A tyrosine on an exposed β-strand, flanked in sequence by a lysine and an arginine, marks the site on this target, a cupin from Alphaproteobacteria. The binder is a 68-residue miniprotein with three helices and an acidic N-terminal loop. All structures and binding outcomes described here come from computational prediction, not from measurement.

Target: MAEQQYAKSGKPLGPIGTTILFENEHIRVWDISLPPKGHQPLHEHHHPYLIVPVSEGTSVMRWEDGHERQLVDVPGEVKYREASGGPHELFNLEDTEFKSILVEIKSAGSPK

Starting binder: SSSEDEDEDEFTFDLSDPSSVAEAFERLSEAAKEGNTEKLVETAEELAEILAKNGGDDFLELLRRRRN

In silico complex, binder last:
């Protein structure tokens, strides 16, 4: 049964990524694919995660309070992020496709 | 608990350090450069095994200690 998720602000949340490639009780692996100049709607992480860029280029993370963080994506450069940043969205600034792999770490045996 | 402080919660791993975690991340990196989804999934399964054997909290603390 699919449930709509909402931010603390009351705004609806979209999925963490485009496609789930693998999942078990410890990790969930997402493909995140955006078209040129594409946009990933507001979403919120509840697990710490790894980002593994596949495409190169620039992108922007934007939080609900309006602050932004510009990212330089280097293929294969693994980054670690905590889940504590709150809801954000992602903008692909390139005229080429964006692709990254996101590995959620459901550590501490966290079913939640 | 200011959201501004959370911008420092991202870091890139130093893959030159020997460990099973660093080796797994290196394989993730190589699979990503090749665009090899099957290899990415295989390597993610290896990370899941590391988590199962070491406990999630211990694994996360290990990741945080390798911050550059």
């Amino acid at each position: 049964m699919a449930e709509q998720q909402y931010a603390k602000s009351g705004k609806p949340l979209g999925p963490i990524g485009t496609t789930i490639l693998f999942e078990n009780e410890h990790i969930r692996v997402w493909d995140i694919s955006l078209p040129p100049k594409g946009h990933q709607p507001l979403h919120e992480h509840h697990h710490p995660y790894l980002i593994v860029p596949v495409s190169e280029g620039t992108s922007v993370m934007r939080w609900e309070d309006g602050h932004e963080r510009q990212l330089v994506d280097v293929p294969g450069e693994v980054k670690y992020r905590e889940a504590s940043g709150g809801p954000h969205e992602l903008f692909n600034l390139e005229d080429t496709e964006f692709k990254s792999i996101l590995v959620e770490i459901k550590s501490a045996g966290s079913p939640k | 608990s200011s959201s501004e402080d959370e911008d420092e919660d991202e870091f890139t791993f130093d893959l030159s350090d020997p460990s099973s975690v660093a080796e797994a991340f290196e394989r993730l990196s190589e699979a990503a450069k090749e665009g090899n989804t099957e290899k990415l999934v295989e390597t993610a399964e290896e990370l899941a095994e590391i988590l199962a054997k070491n406990g999630g909290d211990d694994f996360l603390e290990l990741l945080r200690r390798r911050r550059n």

At the outset, the binder's loop forms backbone hydrogen bonds with the target's Tyr80 and Glu82, while its helices cover a largely nonpolar sheet that includes Leu50, Val52, Ile101 and Ile105. Each mutant is made from the working design, the best one so far, and compared with it.

The predicted binding call for A32G+A48S is a large gain. In helix 1, binder Ala32 only grazes the target's Val52, Pro53, Val54 and Gly76, and glycine stays just as lightly in touch. In helix 2, Ser48 keeps the alanine's contact with the target's Ile27 and adds a hydrogen bond to Asn24. Binder Leu40 also reaches Val52, while Lys33 and Thr37 lose their contacts. Either relief of crowding or the new hydrogen bond could be responsible, and both replacements enter the working design.

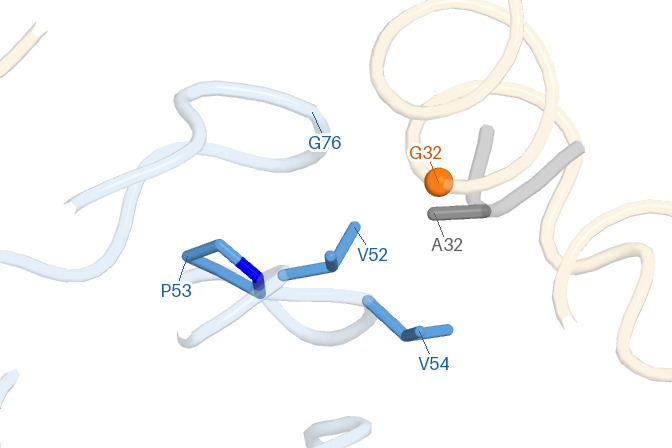
A32G beside the target's Val52, Pro53, Val54 and Gly76, with the old side chain in gray, the new in orange and target residues in blue. In every panel, a dashed line is a polar contact in that particular model; the text counts only contacts that most of the models share.

I'd call S2L+E45R+L51I a predicted winner for binding. Binder position 2 has no lasting contact either way. In helix 2, Arg45 lies against the target's Phe22 as the glutamate did, and Ile51 inherits the leucine's partners, His26 and Ile105. Arginine can pair well with an aromatic ring, and isoleucine offers a differently shaped nonpolar surface, but the unchanged contacts single out no cause. All three are carried forward.

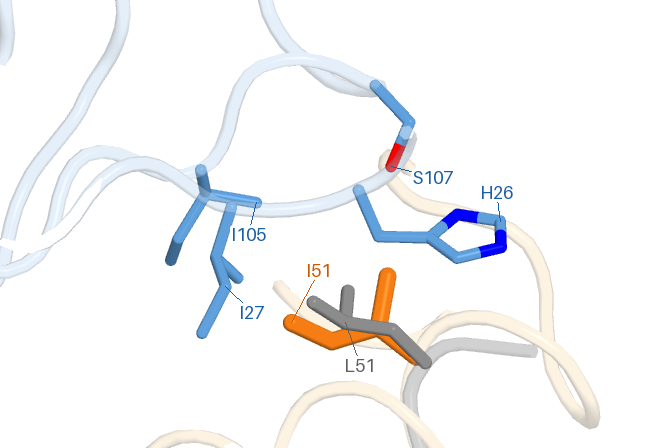
L51I with the target's His26, Ile27, Ile105 and Ser107.

Next to the working design, the A52T mutant is predicted to bind much worse. Binder Ala52, in helix 2, rests against the target's His26, and threonine adds a hydrogen bond to it. However, binder Ile51 loses His26, Phe13 loses Lys79, and Asp9 gives up its backbone hydrogen bond to Glu82. The larger, branched side chain may unseat the binder, costing more than the new bond repays. Alanine stays.

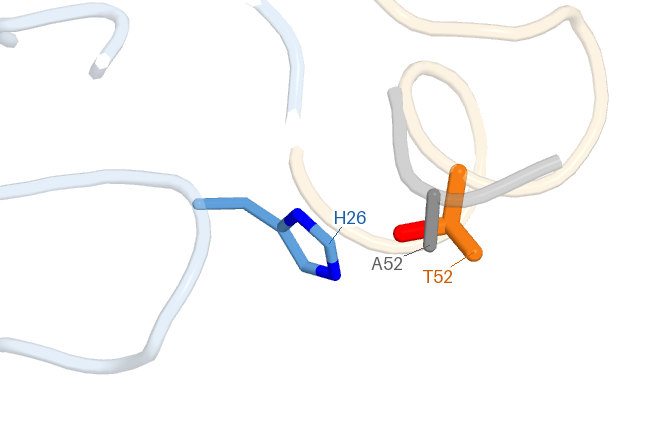
A52T next to the target's His26.

For L2E+T12S+I51N, the computed call is a large loss. Binder position 2 remains out of contact, and shortening Thr12 to serine in the loop leaves only a glancing touch on the target's Glu77. Asn51 abandons His26 and Ile105, and binder Ile60's predecessor, Leu60, slips off Tyr80. A polar amide is a poor partner for Ile105, which makes I51N the likeliest culprit, though it is not tested alone. None is kept.

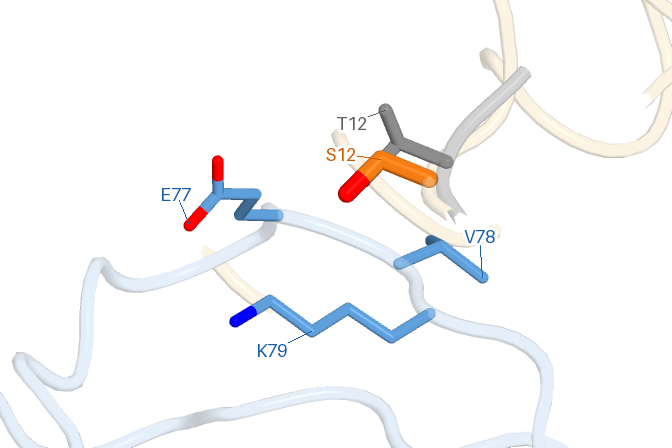
T12S alongside the target's Glu77, Val78 and Lys79.

I'd call G32F a heavy loser for predicted binding. Where binder Gly32 merely skims the surface, phenylalanine engages the target's Leu21, Asp31, Val54, Lys99 and Ile101, but the whole binder shifts. Its loop makes new backbone hydrogen bonds to Val78 and Gly76, while binder Phe13 leaves Lys79 and Tyr80, and Ser29 loses its hydrogen bond to Gly76. The ring apparently finds room only by displacing the rest of the interface, so glycine remains.

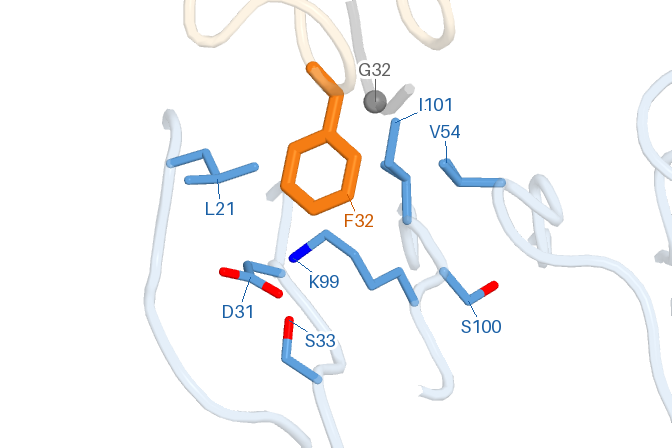
G32F, with the old binder laid onto the new pose, among the target's Leu21, Asp31, Val54, Lys99 and Ile101.

Compared with the working design, the L60I mutant binds better in the prediction. Binder Leu60, in helix 3, sits against the target's Pro48, Tyr80 and Ala108. Isoleucine keeps these and recovers a contact with Ile105 that the starting design had. Moving the branch point closer to the backbone seems to fit this nonpolar patch better without adding volume. Ile60 joins the working design.

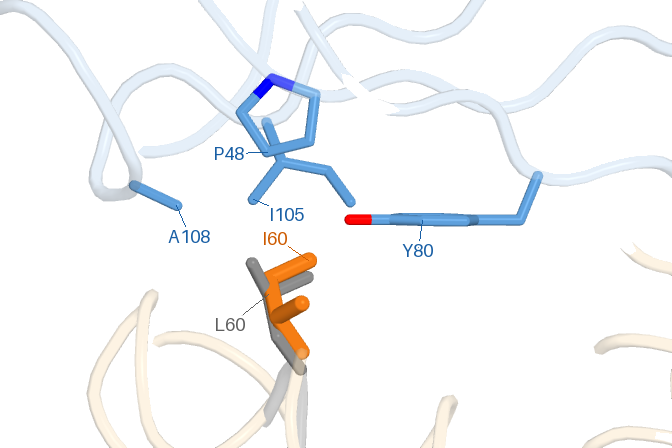
L60I amid the target's Pro48, Tyr80, Ile105 and Ala108.

The modelled binding call for G56A is a loss. Binder Gly56, in helix 3, brushes the target's Ser107 and Ala108, and alanine presses against them more firmly. Meanwhile binder Ile51 parts from His26 and Ile60 from Ile105. The methyl group probably acts as a spacer, holding neighboring side chains off the surface. Glycine is retained.

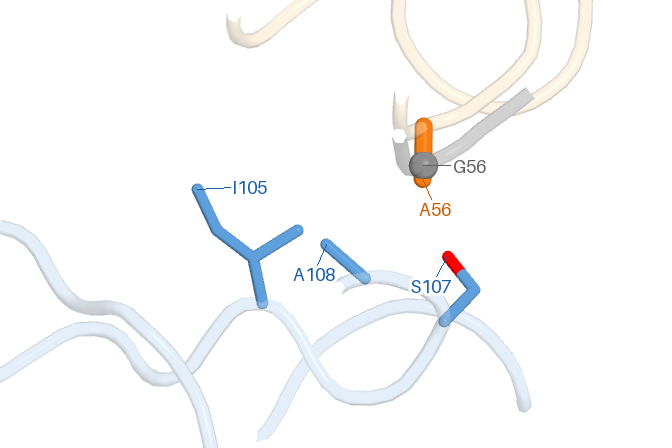
G56A near the target's Ile105, Ser107 and Ala108.

I'd judge E10N+S29A a loser by a wide margin for expected binding. Glu10, in the binder's loop, forms salt bridges with the target's Arg69, Lys79 and Arg81, whereas neutral asparagine only leans on Arg81. In helix 1, Ala29 still touches Gly76 but lacks the serine hydroxyl that bonds to its backbone. Binder Phe13, Ala44 and Ile51 also shed contacts, although Lys33 picks up Pro75. Both replacements remove polar interactions, so the blame cannot be divided here, and neither is kept.

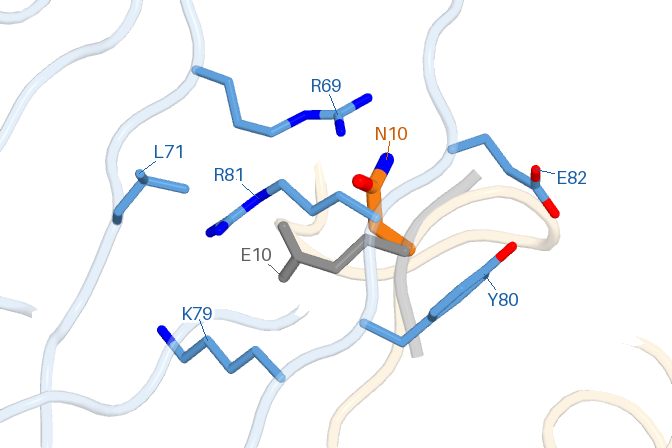
E10N facing the target's Arg69, Lys79 and Arg81.

Set against the working design, the E8P mutant is predicted to bind about equally well. Neither glutamate nor proline at this position of the binder's loop holds on to the target, though neighboring Asp7 gains a salt bridge with the target's Arg81. Facing no partner, the position seems to tolerate both a lost charge and a stiffer backbone. The working design is unchanged.

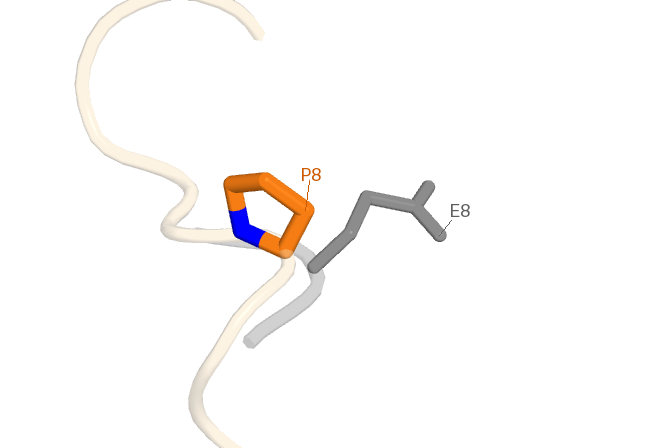
E8P, with no target residue close enough to be drawn.

The call for E10N+F13V is a large loss of predicted binding. Binder Asn10 hydrogen-bonds to the target's Arg69 but forfeits the glutamate's salt bridges. Further along the loop, Phe13 covers Leu50, Val78, Lys79 and Tyr80, whereas valine retains only Val78, adding a backbone hydrogen bond to it. Binder Glu4 takes up Lys79 and Arg81, but Asp9 comes close to the like-charged Glu82, and Ile60 loses Ile105. The loop appears to rearrange unfavorably, and the pair is set aside.

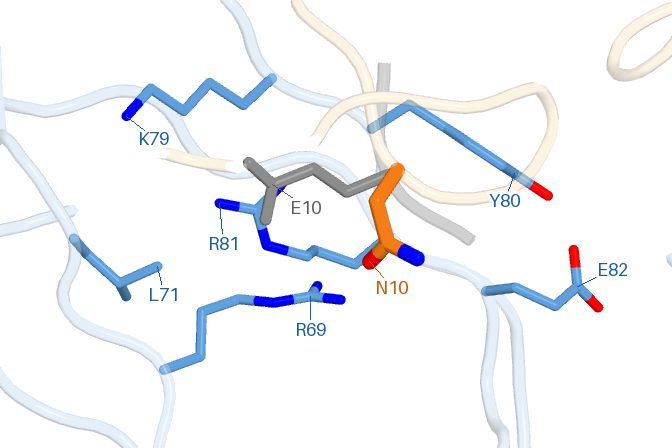
E10N with the target's Arg69, Lys79, Arg81 and Glu82.

I'd call E6N a loser for computed binding. At this position in the binder's loop, glutamate and asparagine alike only graze the target's Arg69, and elsewhere binder Phe13 loses Lys79. Weaker long-range attraction to the basic patch is a possibility, but the contacts do little to explain the result. Glu6 stays.

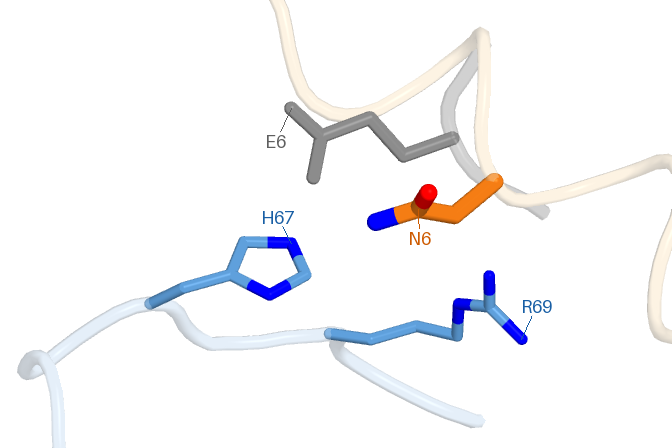
E6N near the target's His67 and Arg69.

Next to the working design, the D7M+E10Y mutant is expected to bind worse. Binder Asp7 has a salt bridge with the target's Arg69, while methionine finds no regular partner. Tyr10 lies against Arg69, Leu71 and Arg81 in place of the glutamate's salt bridges. An aromatic ring can stack with arginines, but here that seems not to make up for the charges removed. Both replacements are dropped.

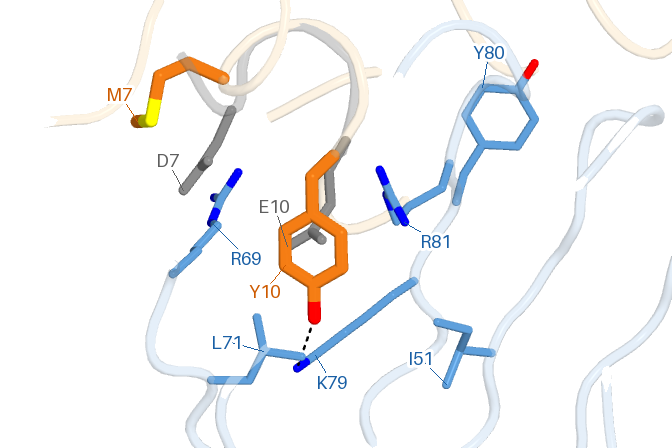
E10Y and D7M by the target's Arg69, Leu71, Lys79 and Arg81.

The predicted call for S1Q+S29A+R64K is a loss. Binder position 1 stays free of the target, and in helix 3 Lys64 preserves the arginine's salt bridge with the target's Glu82. Ala29 again lacks the hydrogen bond to the Gly76 backbone, and binder Lys33 again meets Pro75. The missing hydroxyl is the most visible cost, although the other replacements may contribute. None is adopted.

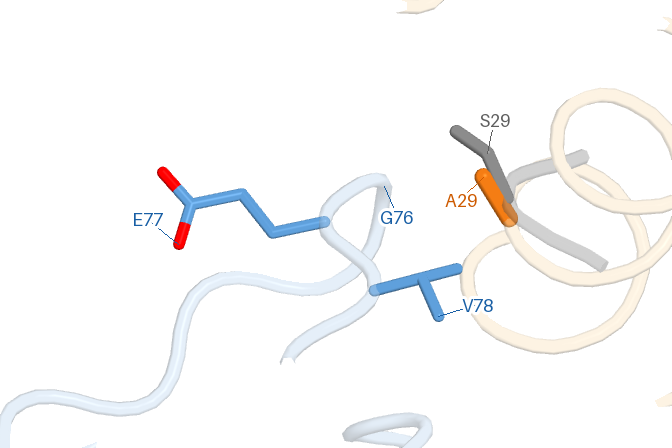
S29A beside the target's Gly76, Glu77 and Val78.

I'd rate G32V a severe loser for modelled binding. Binder Gly32 lies just over the target's Val52, Pro53 and Val54, but with valine the binder cannot be placed reliably, so its contacts are unknown. Together with the phenylalanine result, this suggests that helix 1 passes too close to the target here to carry a bulky side chain. Gly32 is kept.

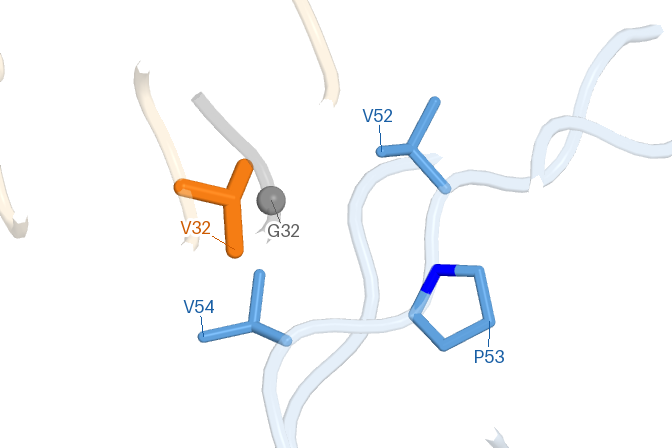
G32V, laid onto the earlier design's pose, with the target's Val52, Pro53 and Val54.

Measured against the working design, the F13V mutant is predicted to bind better. Binder Val13 gives up the ring's contacts with the target's Leu50, Val78, Lys79 and Tyr80 and makes no lasting ones of its own. Binder Glu6 gains a backbone hydrogen bond to Arg69, while Ile51 loses His26. The contacts do not readily explain the gain, though a smaller residue may let the loop settle. Val13 is carried forward. Because E10N+F13V fares so poorly from the same parent, the comparison isolates E10N as damaging, at least alongside Val13.

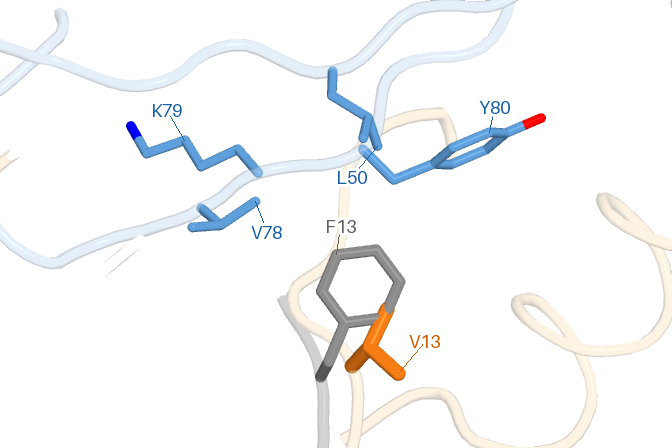
F13V with the target's Leu50, Val78, Lys79 and Tyr80.

The computed binding call for L28Q is a large loss. Binder Leu28, in helix 1, rests on the target's Val78, whereas glutamine turns to Val52. Binder Thr12 and Val13 move onto Glu77 and Val78, the latter with a backbone hydrogen bond. These additions apparently cannot offset placing a polar amide against a nonpolar sheet, where it has little to bond with. Leucine stays.

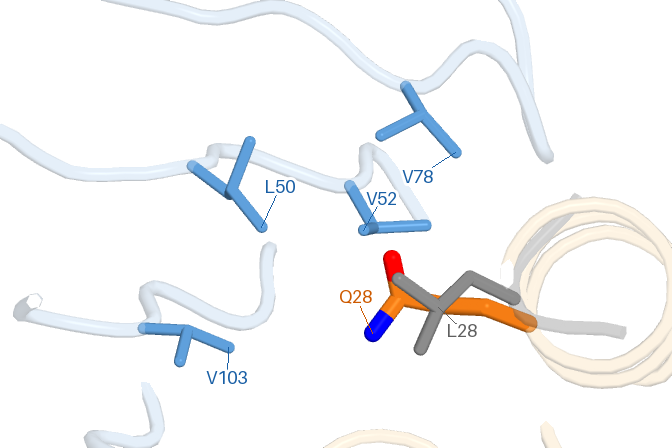
L28Q among the target's Leu50, Val52, Val78 and Val103.

The best design overall carries S2L+F13V+A32G+E45R+A48S+L51I+L60I. It is predicted to bind far better than the starting design, with a confidently modelled interface.

Final binder: SLSEDEDEDEFTVDLSDPSSVAEAFERLSEAGKEGNTEKLVETARELSEIIAKNGGDDFIELLRRRRN

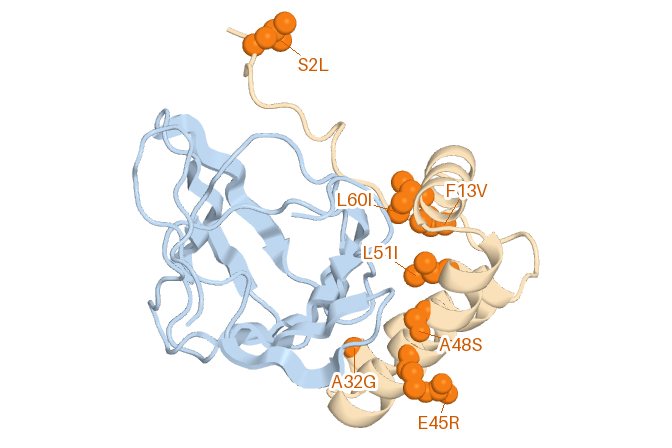
The whole final complex, with the target in pale blue, the binder in pale orange and side chains that differ from the start as orange spheres.

The predictions favor a binder that meets the target's Tyr80 region with both backbone and charge. Binder Phe11 and Asp9 hydrogen-bond through their backbones to Tyr80 and Glu82, Glu10 answers Arg69, Lys79 and Arg81, and Arg64 pairs with Glu82. Position 10 should stay acidic, and Glu6 is worth keeping.

Over the sheet, the predictions favor nonpolar side chains: binder Phe25 and Leu28 at the target's Val78, Leu40 at Val52 and Ile101, Ile51 and Phe59 at Ile105, and Ile60 and Leu63 at Tyr80. At the rim, Ser29 and Ser48 offer small hydroxyls to the Gly76 backbone and Asn24, although neither is tested alone.

Close approaches call for small residues, with glycine at binder positions 32 and 56 and alanine at 52, while position 13 does better with valine than with phenylalanine. The changes to avoid are added bulk at those tight spots, polar amides at position 28 and probably 51, and loss of the negative charge facing the target's basic patch.